# Design review: a minibinder against single-stranded DNA-binding protein

The target was single-stranded DNA-binding protein.

Target sequence: MEIYVDSLDFDTFTIIDKNGNRENINISDELMIDENNINEEFMKQSGKYAYWASLLEIVRRYYEAEQRKLETIGSQLNLTVRQSYKQKGEKPTKDMIEADVFINQNYQNQLNIVEDWSYKTKQLNYIVKAFEQRVNALTHLGAEQRKTNKNGGITNSLQY

Starting binder: GLSSKERRRLLAKIIAFLGFVLAGGTTPEVVAKLLALMKLYYNNAASSGEKAVIESLKEILPEYLAYKAANGDDDDDDDNDEFLRRFRRQ

Predicted structure:
């Protein structure tokens, strides 16, 4: 699974599954509220939130899996580095061993993969937080519309 | 003035930026952009409902910034979640 976010303009979010199937989602369209259909927008909110929250959990699981691989690679390298020093007749410090693990190319490659998934997880968390705030906007638009309807007698939706 | 379509898109952008800020994206540039967008939407609001939305969304931001200042400069999702839990209980 690959996830792309174009920019902070929030125009496009792209999901590419293992088979190469592409789904393009416009984030602005997802967050948009049609004030003339507030009840329908409320009904859509829970489904939209569930979709994005579920996607975040899927991506979080990939991130956690790559973190476990990093820990495994680090542990394997620790043992290899210790054996290398023993064969040289040297007594390394813990800090020397940790440095040798950290600069290892396999460790660095896996660290980059972990960081890429961390970035994707953070991007999805931003979107989920935005949907939580979308509820607040819907609540206030709905409340003010009901207040205006009581004062005017006819709903604002009939004015359009 | 702004058309109805332009106002809807502007509000969606405000909501997106607010989500970004609340998830830990609190650079001065991002916060300044968010406040500018809120001001633009408020000044072009077509109804009291649209103004009330901005008044509500603005209320979250000062509380968030005050909370972060009181609890240190820590980039931790738990801090953001605690702020949101407190706000949602109101």
């Amino acid at each position: 699974m690959e996830i792309y976010v174009d920019s902070l303009d929030f125009d496009t979010f792209t999901i590419i599954d293992k088979n190469g199937n592409r789904e393009n989602i416009n984030i602005s369209d997802e967050l948009m509220i049609d004030e003339n259909n507030i009840n329908e927008e409320f009904m859509k909110q829970s489904g939209k939130y569930a979709y994005w929250a579920s996607l975040l959990e899927i991506v979080r699981r990939y991130y956690e899996a790559e973190q476990r691989k990093l820990e495994t690679i680090g542990s394997q390298l620790n043992l290899t580095v210790r054996q290398s020093y023993k064969q040289k007749g040297e007594k390394p410090t813990k800090d020397m061993i940790e440095a040798d693990v950290f600069i290892n190319q396999n460790y660095q490659n896996q660290l980059n993969i972990v960081e890429d998934w961390s970035y994707k997880t953070k991007q999805l968390n931003y979107i989920v937080k935005a949907f939580e705030q979308r509820v607040n906007a819907l609540t206030h638009l709905g409340a003010e519309q009901r207040k205006t309807n009581k004062n005017g007698g006819i709903t604002n939706s009939l004015q359009y | 003035g702004l058309s109805s379509k332009e106002r809807r898109r502007l509000l969606a952008k405000i909501i997106a930026f607010l989500g970004f800020v609340l998830a830990g994206g609190t650079t001065p540039e991002v916060v300044a952009k968010l406040l500018a967008l809120m001001k633009l939407y408020y000044n072009n609001a077509a109804s009291s409902g649209e103004k009330a939305v901005i008044e509500s969304l603005k209320e979250i931001l000062p509380e968030y910034l005050a909370y972060k200042a009181a609890n240190g400069d820590d980039d931790d999702d738990d801090d953001n979640d605690e702020f949101l839990r407190r706000f949602r209980r109101q």

All structures and binding outcomes here were computed, not measured.

## Round 1

R8Y+F20I replaced a binder arginine salt-bridged to target D34 and E35, and a phenylalanine against target L8, F10 and Y126. Predicted affinity was about level, so the starting design remained the baseline. Binder Y8 traded the bridges for contact with target I33 and L141, perhaps an even exchange, while I20 lost target L8.

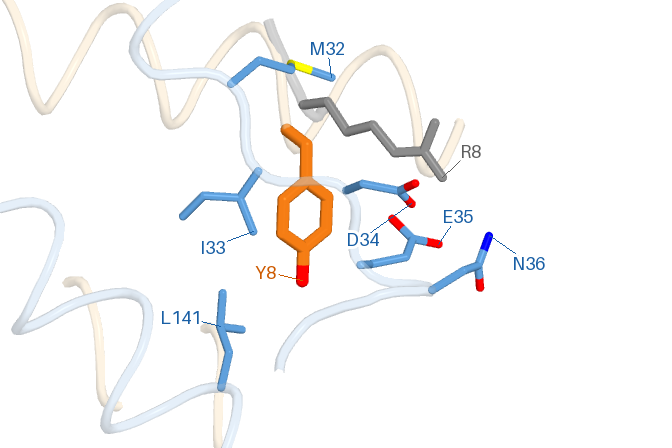
R8Y, with the old side chain gray, the new one orange, and target residues including D34, E35 and L141 blue. Here and below, any dashes link polar atoms that lie close in one sampled model; the text goes by what most predictions agree on, which may be fewer bonds.

## Round 2

In A16L+V53A+D77E, the old alanine had grazed target F10, L31 and A130, the valine met A137 and L141, and the aspartate brushed N125. This variant was predicted to bind more strongly and became the baseline. Binder L16 settled against target F10, I27 and L31, A53 kept only target A137, and E77 remained peripheral. Filling hydrophobic space at position 16 plausibly helped, though no substitution was isolated.

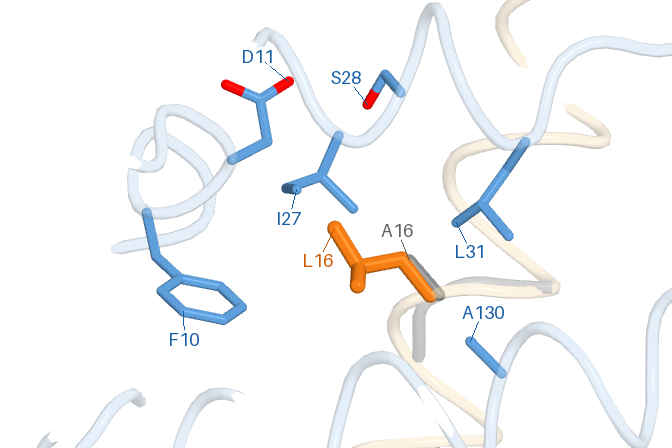
A16L beside target F10, I27 and L31.

## Round 3

S56D+E77D changed a serine resting on target H140 and a glutamate skimming target N125. The modelled variant engaged the target less strongly than the baseline and was dropped. Binder D56 still met target H140, and D77 hydrogen-bonded to target N125, so the contacts left the decline unexplained.

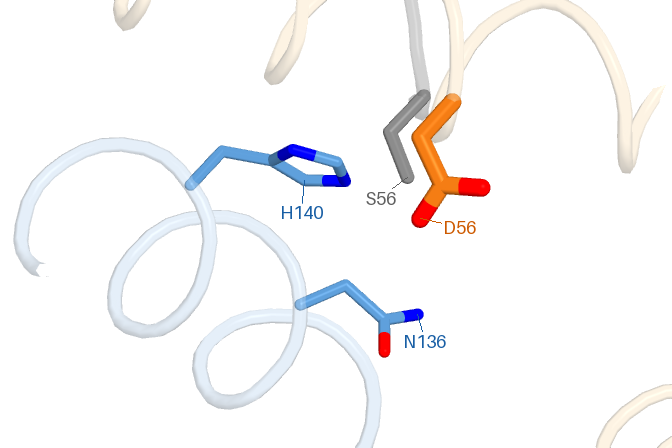
S56D near target N136 and H140.

## Round 4

I60M+E77D altered residues in marginal contact with target Q133 and N125. It neither helped nor hurt predicted binding appreciably, and the baseline stood. Binder M60 reached target Q133, but the pose shifted and L16 lost target F10, possibly cancelling any benefit.

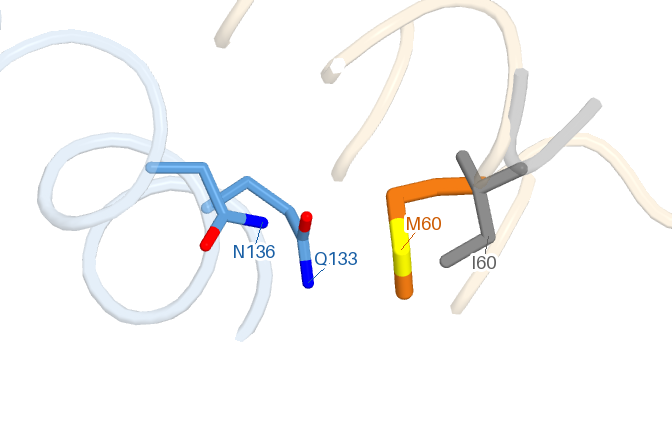
I60M near target Q133 and N136.

## Round 5

R8S+S48D replaced the arginine bridging to target D34 and E35, and a serine hydrogen-bonded to target E144. The pair was predicted to be roughly neutral and was not kept. Binder S8 hydrogen-bonded to the backbone of target I33, while D48 hardly reached target E144. The arginine's bridges appeared dispensable.

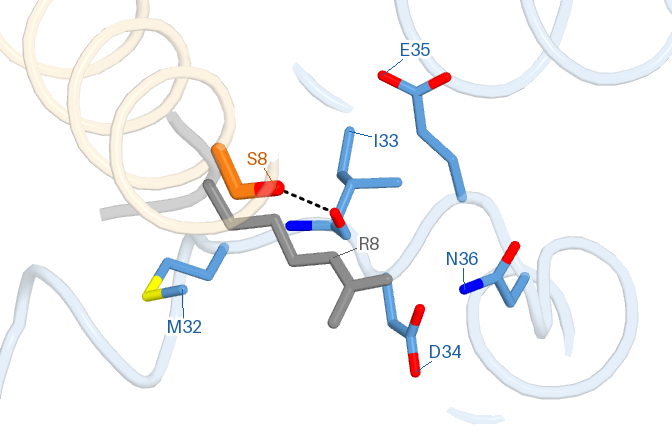
R8S beside target M32 through N36.

## Round 6

A12E+E50L+L57F changed an alanine nestled against target S28, L31 and M32, a glutamate near target E35, and a leucine on target Q133. Predicted affinity fell sharply, and the variant was discarded. It could not be placed reliably on the target. Crowding at binder position 12 or 57 was one possible cause.

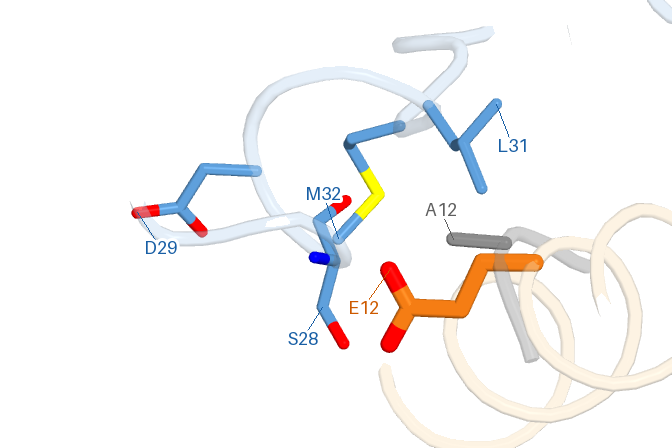
A12E among target S28, D29, L31 and M32.

## Round 7

R8E+L16N+L22V replaced the arginine paired with target D34 and E35, the leucine on target F10, I27 and L31, and another on target Q133. Carrying these, the binder was predicted to be weaker, so the baseline stayed. Binder N16 hydrogen-bonded to target F10's backbone but lost I27, E8 approached acidic target D34, and V22 scarcely reached target Q133. Reduced hydrophobic packing may have been responsible.

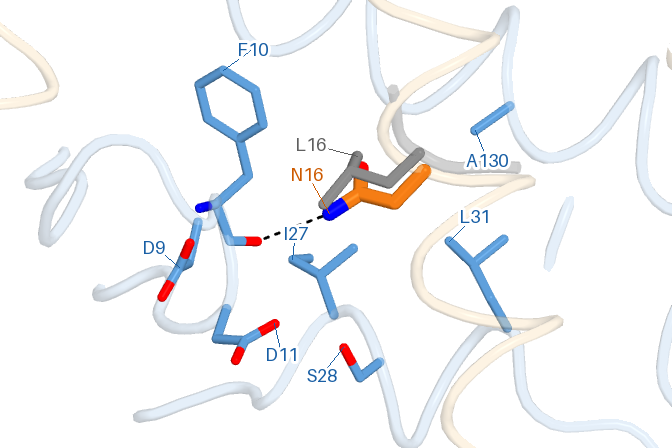
L16N beside target F10, I27 and L31.

## Round 8

R8K+L16A changed the same bridging arginine and the leucine on target F10, I27 and L31. In the model it engaged the target less strongly, and it was set aside. Binder K8 kept the bridge to target D34, while A16 retained only target F10. Since position 8 had tolerated larger changes, losing L16 was the likelier cause.

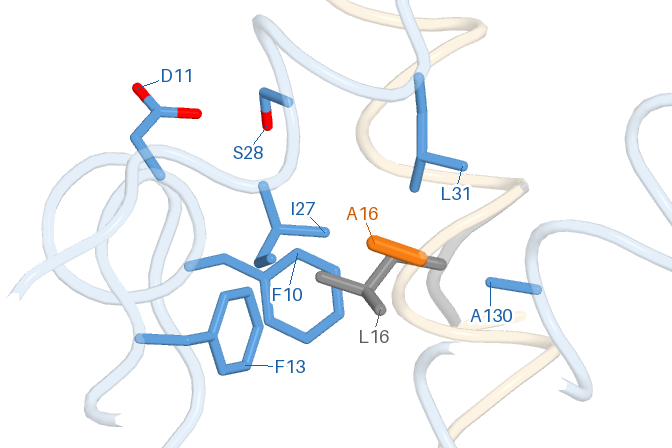
L16A beside target F10, I27 and L31.

## Round 9

G49A+S56D+N80D altered a glycine grazing target H140, L141 and E144, the serine on target H140, and an asparagine with no consistent partner. It hurt predicted binding and was dropped. Binder A49 met target E144, D56 stayed on target H140, and D80 remained free. The parallel with round 3 cast suspicion on S56D, though the contacts offered no mechanism.

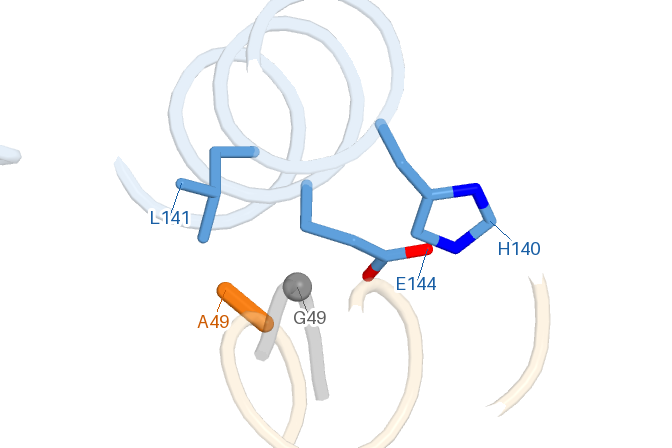
G49A near target H140, L141 and E144.

## Round 10

R8Y+A12F replaced the arginine at target D34 and E35, and the alanine against target S28, L31 and M32. The pair was predicted to be highly detrimental and was rejected. No dependable binding arrangement emerged. R8Y had been tolerated in round 1, suggesting that binder position 12 lacked room for a ring.

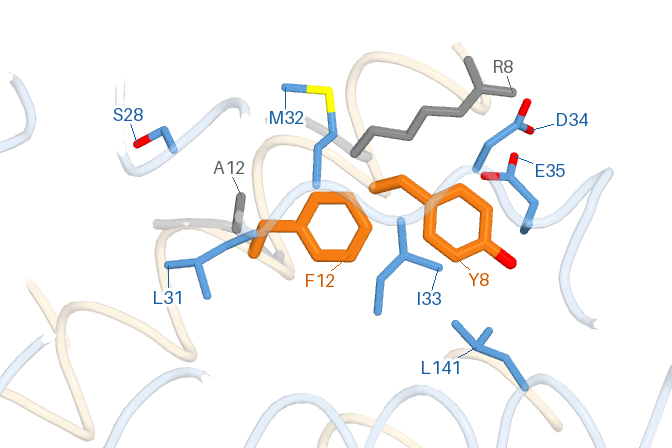
R8Y+A12F laid onto the earlier design's pose, with target S28, L31, M32 and E35.

## Round 11

I15S+L22K changed an isoleucine seated against target L31, A130 and R134, and the leucine on target Q133. The predicted affinity loss was large, and the baseline stood. The binder's placement became uncertain, probably because polar side chains could not replace the hydrophobic packing, although the two effects were not separated.

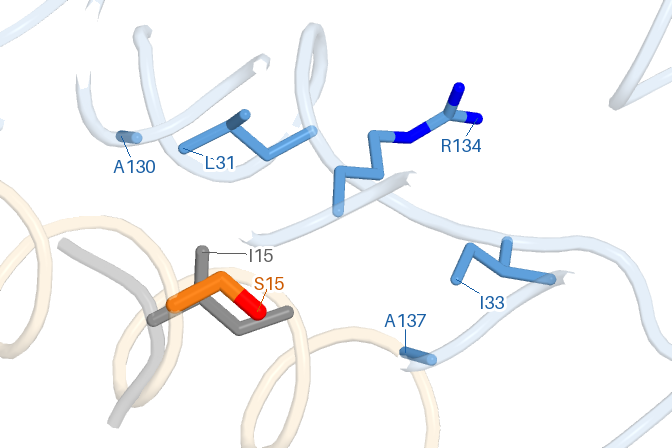
I15S among target L31, A130 and R134.

## Round 12

A12S+E50I replaced the alanine against target S28, L31 and M32, and the glutamate near target E35. This binder was predicted to be far weaker and was discarded. No trustworthy complex was obtained. Even a small hydroxyl might be costly to bury at position 12, but E50I could also have contributed.

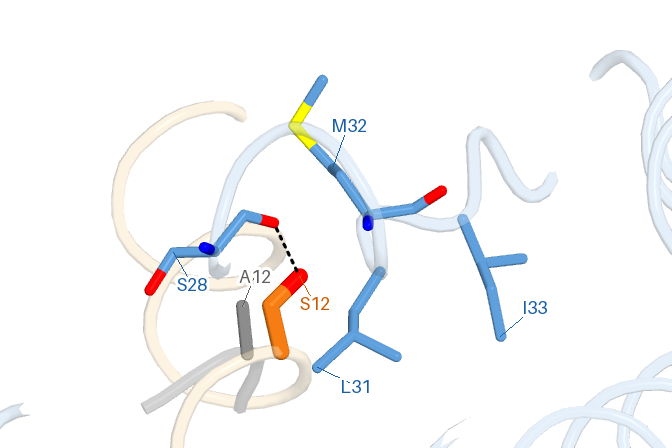
A12S among target S28, L31 and M32.

## Round 13

R8E+S48D changed the arginine bridged to target D34 and E35, and the serine bonded to target E144. The modelled variant engaged the target more strongly and became the baseline. Binder E8 lay against target M32 and hydrogen-bonded to the backbone of target E35, despite the like charge of nearby D34. Binder D48 only brushed target E144. Round 5 also carried S48D, so the difference pointed to E8, perhaps through its backbone bond and retained packing.

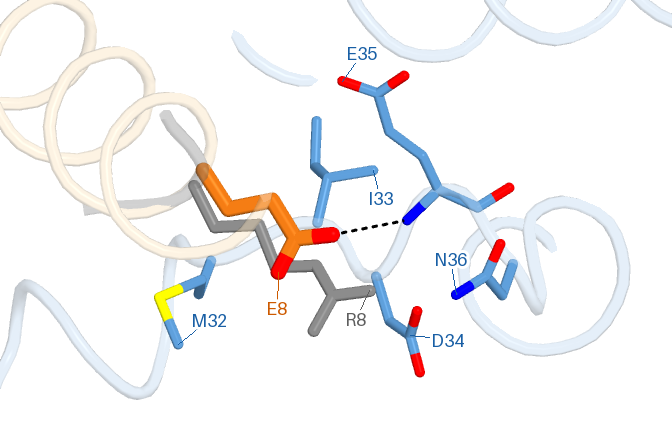
R8E beside target M32, D34 and E35.

## Round 14

A12Y+A53E+E77L replaced the alanine on target S28, L31 and M32, another on target A137 and L141, and a glutamate now bonded to target R60 and N125. It severely hurt predicted binding and was dropped. With no reliable placement, the cause was uncertain, but crowding at binder position 12 fitted earlier rounds.

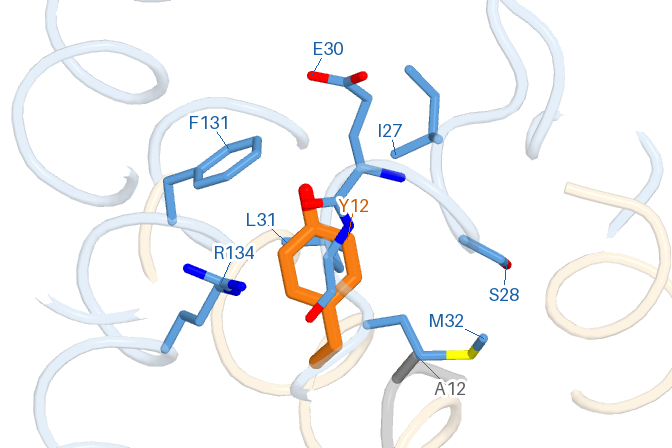
A12Y laid onto the earlier design's pose, with target S28, L31, M32 and R134.

## Round 15

E77R+R88S changed the glutamate linked to target R60 and N125, and an arginine skimming target Q133. The pair was predicted to be detrimental and was not kept. Neither new residue held a contact, and the binder shifted. Placing a positive charge near target R60 was a plausible cause.

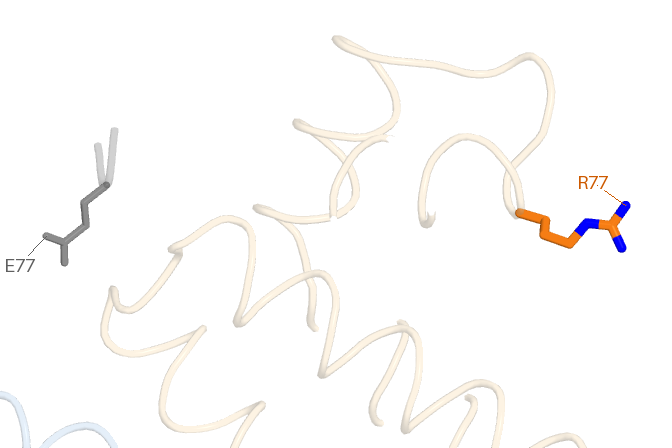
E77R with the old binder laid onto the new pose and no target residue close enough to draw.

## Round 16

A23N+D81M replaced an alanine on target Y126 and an aspartate salt-bridged to target K129. Predicted affinity dropped steeply, leaving the baseline in place. Binder N23 added hydrogen bonds to target N125 and the K122 backbone, while M81 lost the bridge. That loss, or the cost of burying asparagine, may have outweighed the new bonds.

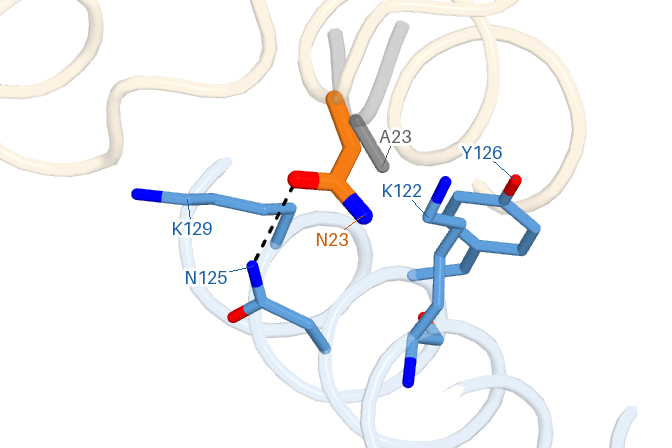
A23N among target K122, N125, Y126 and K129.

## Round 17

F20Y+D48N+E50R altered a phenylalanine on target Y126, an aspartate brushing target E144, and a glutamate against target E35. The resulting binder was predicted to be weaker and was set aside. Binder Y20 added target F10 and R50 bridged to target E35, but L16 lost target Y126 and F17 lost target L8. Disturbed packing possibly outweighed the better charge pairing.

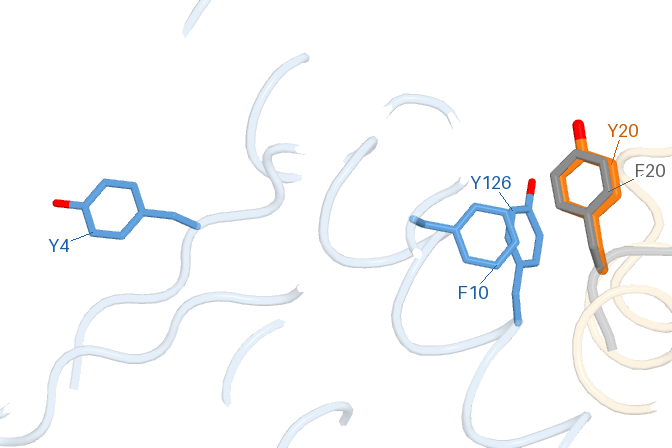
F20Y near target Y4, F10 and Y126.

## Round 18

E50R+E77N+D81A replaced the acid beside target E35 and those bridged to target R60 and K129. The modelled variant engaged the target far less strongly and was rejected. Binder R50 paired with target E35, but N77 and A81 had no lasting partners, and S56 lost its hydrogen bond to target H140. Losing the acidic anchors probably dominated.

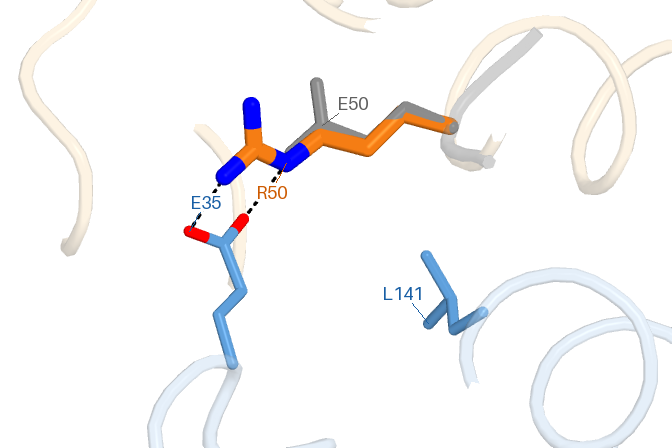
E50R beside target E35 and L141.

## Final design and what the target favors

The best design came from round 13 and carried R8E+A16L+S48D+V53A+D77E. Its predicted binding was far better than the starting design's, with a confidently modelled interface.

Final binder: GLSSKERERLLAKIILFLGFVLAGGTTPEVVAKLLALMKLYYNNAASDGEKAAIESLKEILPEYLAYKAANGDDDDEDDNDEFLRRFRRQ

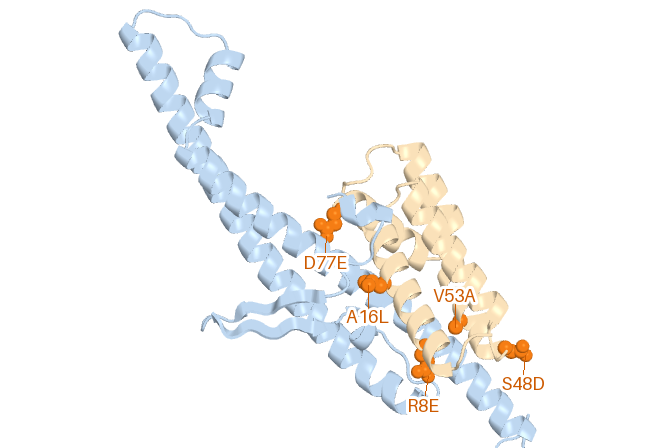
The final complex, with the target pale blue, the binder pale orange, and side chains differing from the start as orange spheres.

The predictions favored a hydrophobic face on the binder's first helix: a small A12 against target S28, L31 and M32, I15 against target L31, A130 and R134, L16 reaching target L31 and Y126, and L22 on target Q133. Every variant that replaced A12 fared far worse, though each carried other substitutions. Variants with smaller or polar residues at 15, 16 or 22 also lost ground.

On the fourth helix, the predictions favored acids, with binder E77 facing target R60 and N125, and D81 facing target K129. Binder position 8 was permissive but did best with glutamate, and position 56, against target H140, appeared to prefer serine to aspartate. Charge matching alone was a poor guide near target D34 and E35: binder E8 was favored there, while both variants carrying E50R gained salt bridges yet were predicted to bind more weakly.